User: An exposed methionine lies at the heart of this site on a bacterial GAF domain-containing protein. How does the starting minibinder meet it?

Target: MDHKEGSTLATVFEKLKQPEPNWQQLLEDIISGFDCTTGTIHFLDQDTSLLQLQAHKGIPPFLIPKLSTIPIGKGMAGIAAERKEAVEMCNLQTDSSGVARPAAKETKVEGSIAAPMLLDGKLYGTLGIAKPVPYDFTEEERNDLLKIGEEMSRVLATR

Starting binder: NIRLSLIVEIAPAPDGRGRAYHFVLRDQYGNERVKDATDADFGGVQSDEQAEVRVRFAPFFIFN

Here is the predicted structure of the unmutated complex.
């Protein structure tokens, strides 16, 4: 759908053919390819079933400790891992005036999506991206992200 | 795929120190989870900018 994804995603897939990709650079390529500003890669520690942060961009440094280790089921990444499905979130904000009882205003603020990294039904981690505008990811974008996650899983499975 | 919406209400904390947050996570099937937090849970009174960041990045941290 996004007109510039094809050439950038081809580069991502090419890099994933190498046995030890640079995960931080790969994340930055993915973020750019989906016209996003923010993202994370977590790898599943198979022994503990905890998602461990491997790469990140666009997240305030003081929040990084809260993202370092994620239990399955927690947050977007944890839910994607638990459900083995892509999870999309649209932040809805309310009036911050401090009045205790205004009804929440539903507004679409930022688009974000977390994809499980799956190979043959086995979870290897999660890949998340976000942009600072209201956005509904298309089925094509979602499927591309899932395919990237599958290739990342293939790398992890062969090492 | 799973579509989640996050609804956030922000008000002064009951003790008068900072903000209270009421987070509601809702899926496309109508299931809801509710989480309440205060600035104290985040280490103390948050500036307006810090509160905005907490809300903006809440989808990455909230629930569990």
């Amino acid at each position: 759908m996004d007109h510039k994804e094809g050439s950038t995603l081809a580069t991502v897939f090419e890099k994933l053919k190498q046995p030890e990709p640079n995960w931080q650079q790969l994340l930055e390529d993915i973020i750019s390819g989906f016209d996003c500003t923010t993202g994370t890669i977590h790898f599943l520690d198979q022994d503990t079933s905890l998602l461990q942060l491997q790469a990140h961009k666009g997240i305030p440094p003081f929040l990084i400790p809260k993202l370092s280790t994620i239990p399955i089921g927690k947050g977007m990444a944890g839910i994607a891992a638990e459900r083995k499905e892509a999870v999309e979130m649209c932040n809805l904000q309310t009036d911050s005036s401090g009045v205790a009882r205004p009804a929440a205003k539903e507004t679409k603020v930022e688009g974000s999506i977390a994809a499980p990294m799956l190979l043959d039904g086995k979870l290897y981690g999660t890949l998340g991206i976000a942009k600072p505008v209201p956005y509904d990811f298309t089925e094509e974008e979602r499927n591309d992200l899932l395919k990237i996650g599958e290739e990342m899983s293939r790398v992890l499975a062969t090492r | 795929n799973i579509r989640l919406s996050l609804i956030v209400e922000i008000a002064p904390a009951p003790d008068g120190r900072g903000r209270a947050y009421h987070f509601v996570l809702r899926d496309q099937y109508g299931n809801e989870r509710v989480k309440d937090a205060t600035d104290a849970d985040f280490g103390g009174v948050q500036s307006d900018e810090q509160a905005e960041v907490r809300v903006r990045f809440a989808p990455f941290f909230i629930f569990n």

Expert: The binder's first strand pairs with the target strand carrying that residue, Met89, while its helix rests against target Pro60, Phe62 and Leu63. All structures and outcomes here are computed predictions, not laboratory measurements.

User: What do L6V, F61W and I62A do together?

Expert: They are predicted to be tolerated, without gain, so the start remains the running best. Binder Val6 trades a backbone hydrogen bond with target Leu92 for packing on Met89 and Val109. Binder Trp61 keeps target Leu63 and Lys66 but loses Leu67, and the alanine gives up only glancing contacts.

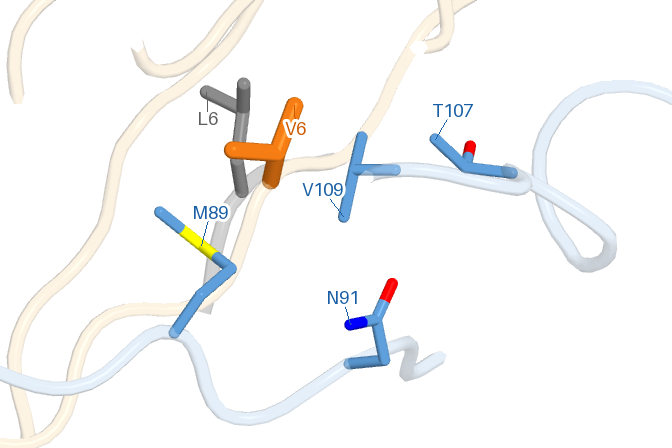
L6V, with the old side chain gray, the new one orange, and target Met89, Asn91 and Val109 blue. Dashes in these pictures mark polar contacts in a single prediction; the description keeps to bonds found in a majority of the models.

User: And I7E with F61I?

Expert: The pair is predicted to be severely damaging. Binder Ile7 originally covers target Leu92, and binder Phe61 covers target Leu63, Lys66 and Leu67. Losing hydrophobic cover could matter, but the variant cannot be placed reliably, so its contacts are unknown.

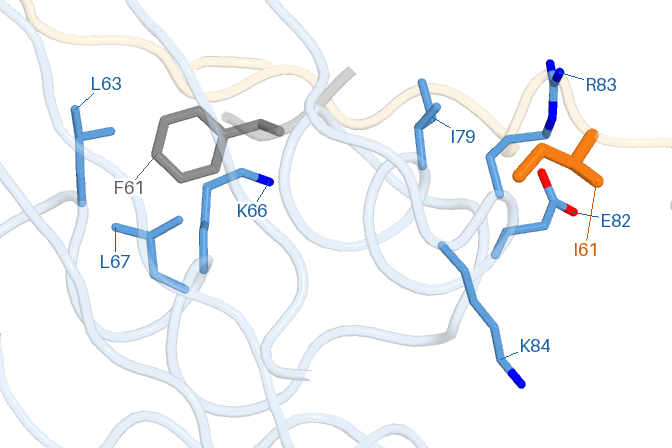
F61I laid onto the earlier pose, near target Leu63, Lys66 and Leu67.

User: How about I2R, L6M and N64W?

Expert: This is a poorer predicted binder. Binder Arg2 forms a salt bridge with target Glu85 but approaches the like charge of Arg83 and loses the backbone bond to Ala86. The other replacements forfeit hydrogen bonds to target Leu92 and Gly73, so no single cause stands out.

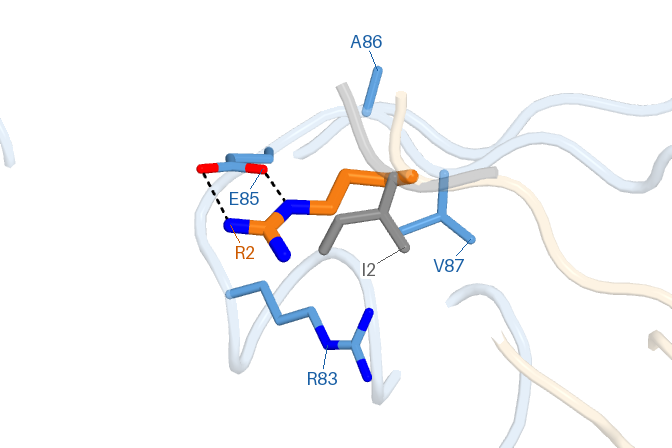
I2R beside target Arg83, Glu85 and Val87.

User: What does F57I do alone?

Expert: It is expected to reduce affinity. The phenylalanine spans target Ile59, Pro60 and Leu63, whereas isoleucine reaches only Leu63, and binder Val53 loses its packing too. A smaller side chain that branches near the backbone probably fits this helical position poorly.

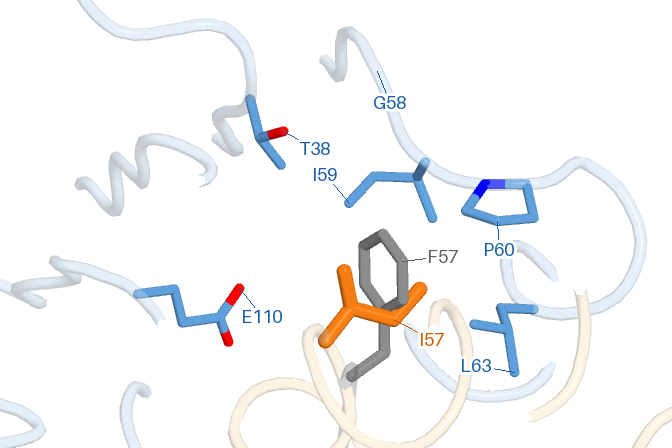
F57I among target Ile59, Pro60 and Leu63.

User: And R54L?

Expert: It is strongly favored by the calculation and becomes the running best. The arginine lies against target Phe62, while leucine only grazes Leu63. Elsewhere, binder Leu6 gains packing on target Met89 and a backbone bond with Asn91. Removing a charge beside a hydrophobic patch may help, though the local contacts do not explain so large a gain.

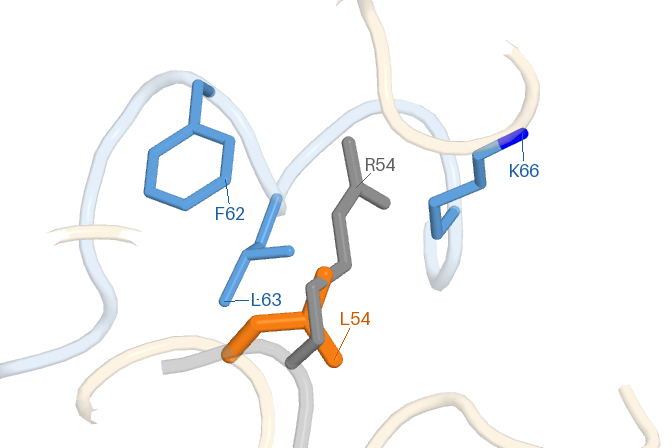
R54L near target Phe62, Leu63 and Lys66.

User: With Leu54 carried forward, what about S5D?

Expert: The predicted effect is neutral, and the replacement is not kept. Serine brushes target Met89 and Asn91, and aspartate settles more closely against Asn91 without evident benefit.

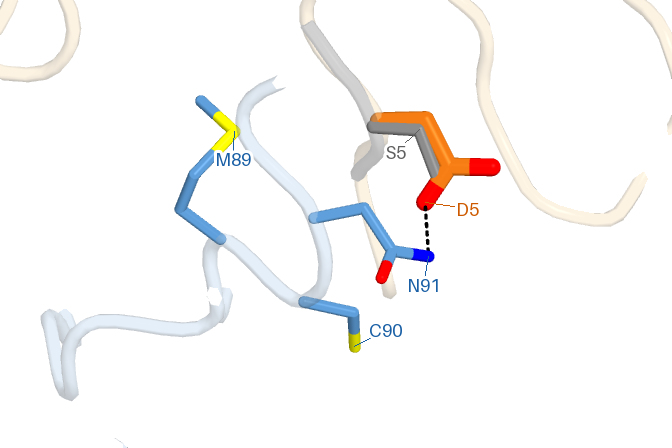
S5D beside target Met89, Cys90 and Asn91.

User: What happens with N1G?

Expert: It is disfavored by the calculation. Binder Asn1 hydrogen bonds to target Glu88 and rests on Ala86 and Arg142. Glycine, with no side chain, gives up those interactions and may leave the end of the strand looser.

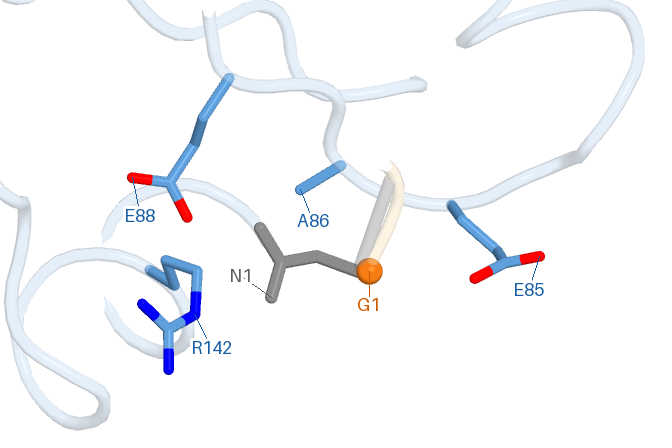
N1G near target Ala86, Glu88 and Arg142.

User: And N1Y at the same position?

Expert: Its predicted effect is also negative. Tyrosine retains the packing and adds a backbone hydrogen bond to target Glu85, but loses the bond to Glu88. The binder shifts, and its Leu6 loses contacts with target Met89, Asn91 and Leu92. Both rounds suggest that the Glu88 bond matters more than bulk.

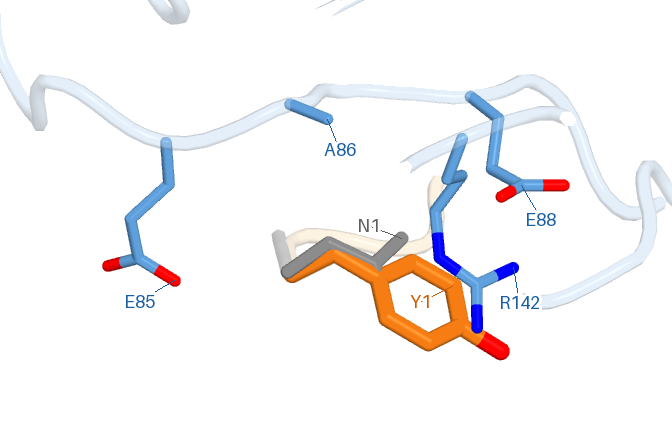
N1Y near target Glu85, Glu88 and Arg142.

User: How do L4E, A11T and V55A fare?

Expert: They are expected to reduce affinity sharply. Binder Glu4 keeps the leucine's backbone bonds and its contact with target Met89, but loses Val87. The other two positions make only faint contacts before and after. A charge on this hydrophobic surface is a plausible cause, though it is not isolated.

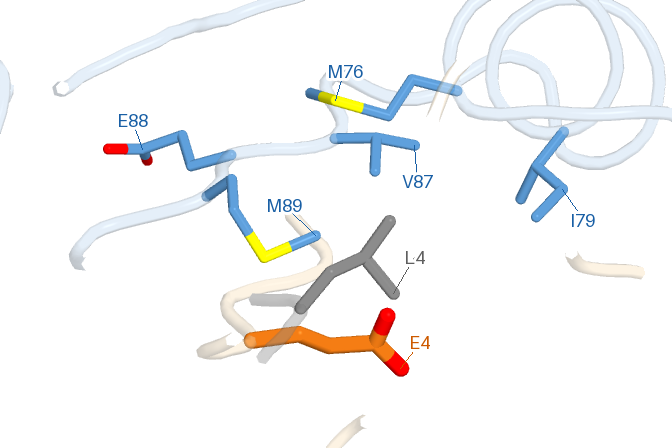
L4E among target Met76, Ile79, Val87 and Met89.

User: What about I7T, I10V and A11R?

Expert: The combination is predicted to be damaging. Binder Val10 preserves the backbone bond to target Asp95 and packing on Ser96, but lacks isoleucine's reach to Thr94 and Val99. Binder positions 7 and 11 remain peripheral, so the shorter side chain may be responsible.

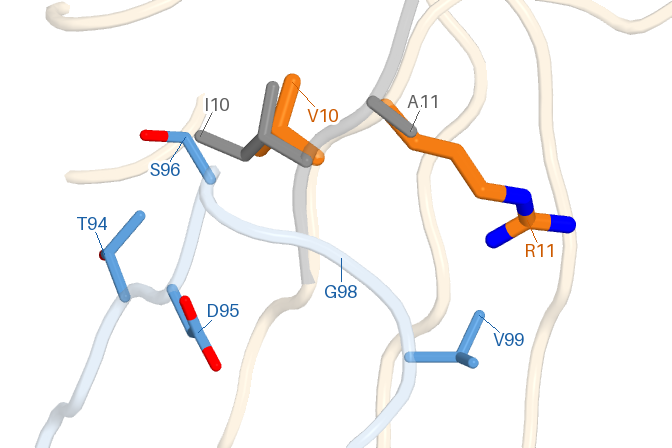
I10V and A11R along target Thr94, Asp95, Ser96 and Val99.

User: And A11I, E52W and V55Y?

Expert: They give a much poorer predicted binder. Binder Tyr55 gains packing on target Leu92 and Thr94, but the tryptophan finds no stable partner and the new isoleucine only skims the surface. Binder Ile10 and Pro12 lose contacts with the target loop from Ser96 to Val99, perhaps because the added bulk displaces it.

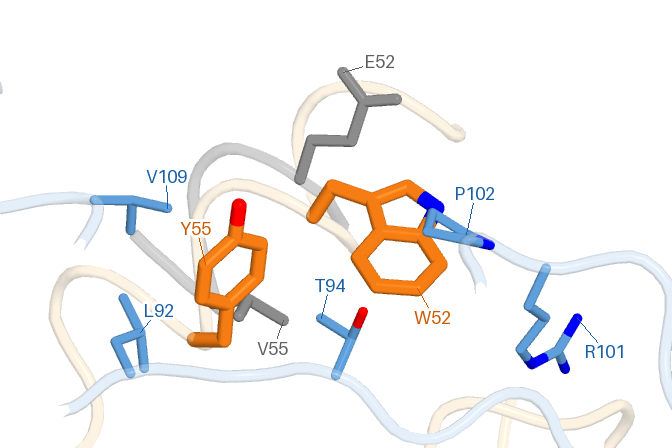
V55Y and E52W with target Leu92, Thr94 and Arg101.

User: What comes of L6V with V53W?

Expert: The pair is disfavored by the calculation. Both positions keep their partners: target Met89, Asn91, Leu92 and Gln93 for the valine, and Pro60 for the tryptophan. The cost may be indirect, since binder Leu4 loses target Met89, and binder Phe60 loses target Thr38 and Thr40.

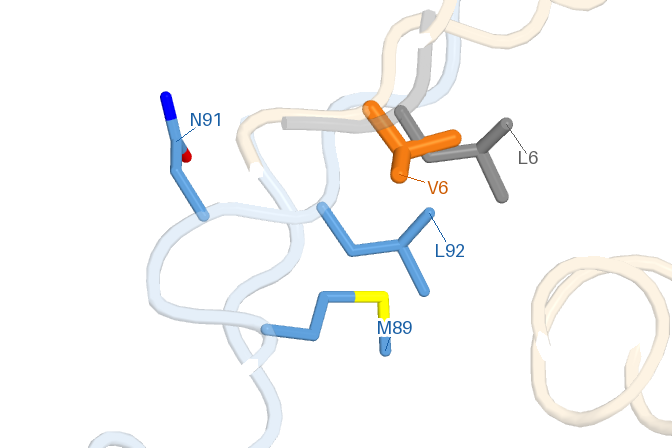
L6V beside target Met89, Asn91 and Leu92.

User: How about P12Y, F42E and E52Y?

Expert: The predicted effect is strongly negative. Binder Pro12 rests on target Gly98 and Val99, and binder Phe42 on target Lys66. Afterward, neither tyrosine holds a contact, and the glutamate scarcely reaches Lys66 despite its opposite charge. Lost packing in two places is a likely explanation.

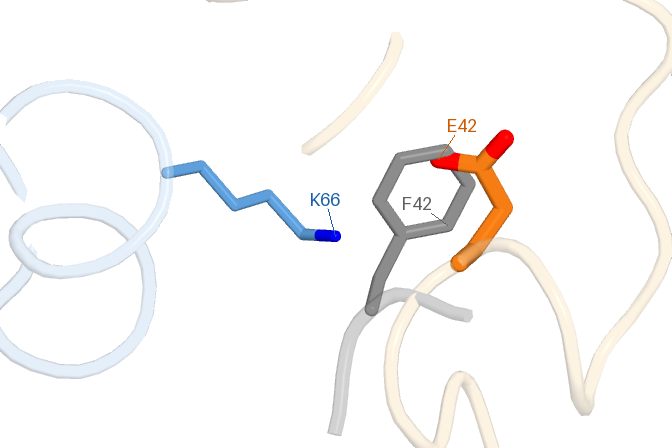
F42E beside target Lys66.

User: And F63D?

Expert: It is expected to reduce affinity. The phenylalanine lightly touches target Lys74 and Gly75, while aspartate sits more closely against Lys74. That seemingly suitable pairing does not explain the result, but farther away binder Leu6 and Ile10 lose packing on target Met89 and Val99, respectively.

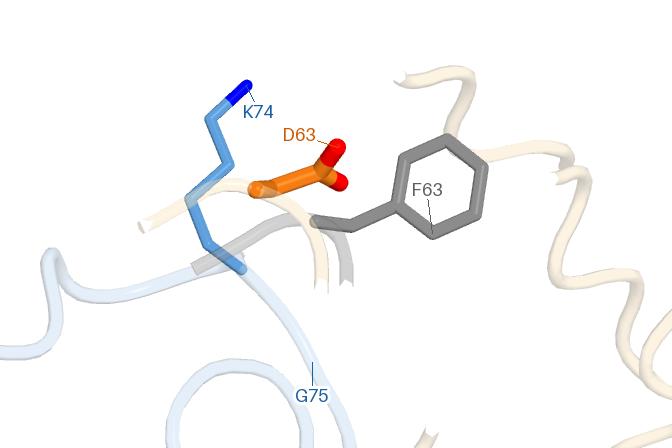
F63D near target Lys74 and Gly75.

User: What do N1S, A11R and R33Q do?

Expert: They are predicted to be advantageous, and all three enter the running best. Binder Ser1 preserves the hydrogen bond to target Glu88, and binder Arg11 gains a salt bridge with target Asp95. Binder Gln33 removes a positive charge near target Lys74 and bonds to the backbone of Gly75 as well as Gly73. Better charge matching may contribute, but no replacement can take sole credit, and A11R also appears in a disfavored round.

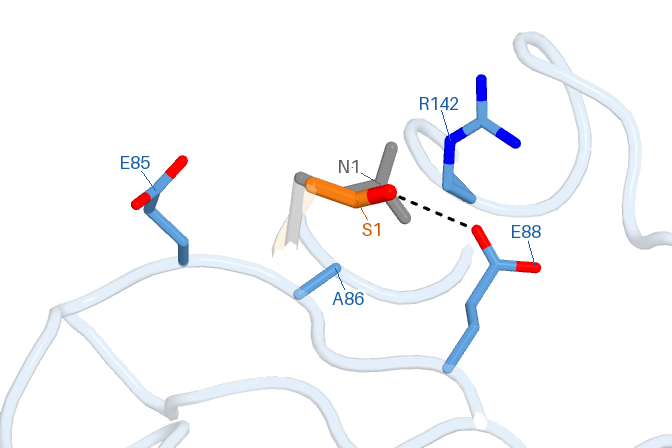
N1S near target Ala86, Glu88 and Arg142.

User: On that background, what about V53Q and F57L?

Expert: Together they are expected to enhance affinity, and both are carried forward. Binder Gln53 stays on target Pro60, and binder Gln50 gains target Phe62. Binder Leu57 loses target Ile59 but holds both Pro60 and Leu63, whereas the earlier isoleucine holds only Leu63. Leucine's shape may suit the helix better than isoleucine's, although its effect cannot be separated from that of V53Q.

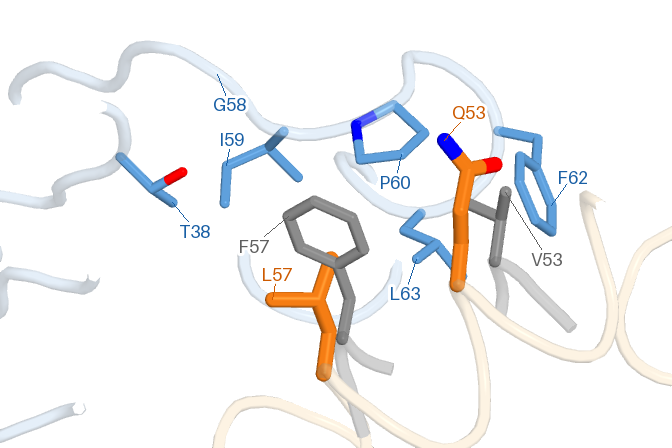
F57L and V53Q near target Pro60, Phe62 and Leu63.

User: And R11E, Q33L and F42L?

Expert: They are predicted to be highly damaging, and the binder shifts. Binder Leu33 cannot make glutamine's hydrogen bonds to target Gly73 and Gly75. Binder Leu42 loses the ring's close fit against target Phe62, Leu63 and Lys66. Binder Arg11 only grazes target Asp95 in the running best, and glutamate loses even that.

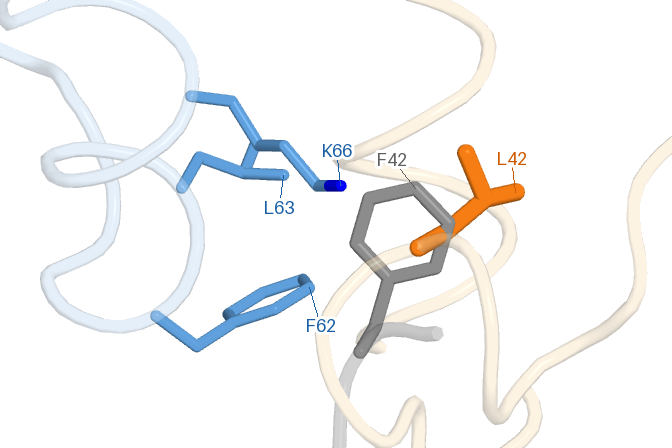
F42L beside target Phe62, Leu63 and Lys66.

User: Which design is best overall?

Expert: The one carrying N1S, A11R, R33Q, V53Q, R54L and F57L. It is a far better predicted binder than the start, with a confidently modelled interface.

Final binder: SIRLSLIVEIRPAPDGRGRAYHFVLRDQYGNEQVKDATDADFGGVQSDEQAEQLVRLAPFFIFN

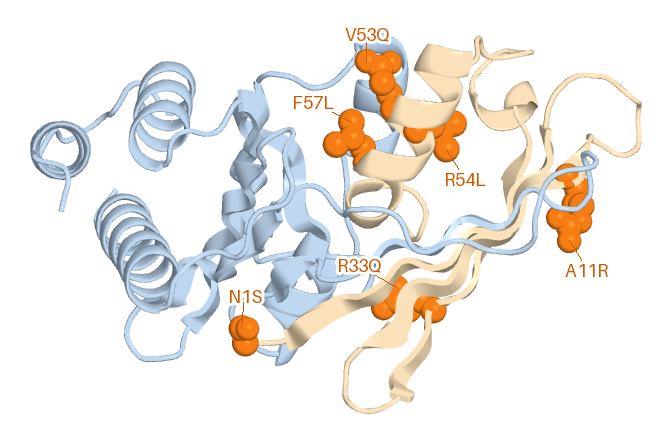
The final complex, with the target pale blue, the binder pale orange and the side chains that differ from the start as orange spheres.

User: What does this target want from a binder?

Expert: The predictions favor a strand that pairs along target Ala86 to Asp95, with hydrophobic side chains at binder positions 2, 4, 6 and 10. Binder Leu4 is central, covering target Met76, Ile79, Val87 and Met89. They also favor a small polar residue at binder position 1 to bond with target Glu88, and a neutral hydrogen bond donor at binder position 33 for target Gly73 and Gly75.

Across the site, binder Phe42, Leu57 and Phe61 cover the target patch from Pro60 to Leu67, while binder Pro59 and Phe60 meet target Met76. Leucine over arginine at binder position 54 is the clearest single gain.

The calculation disfavors glycine or tyrosine at binder position 1, isoleucine at 57 and aspartate at 63. Less certainly, because those replacements come in groups, it argues against charges at binder positions 2, 4 and 42, and against trimming the side chains at 10 and 42.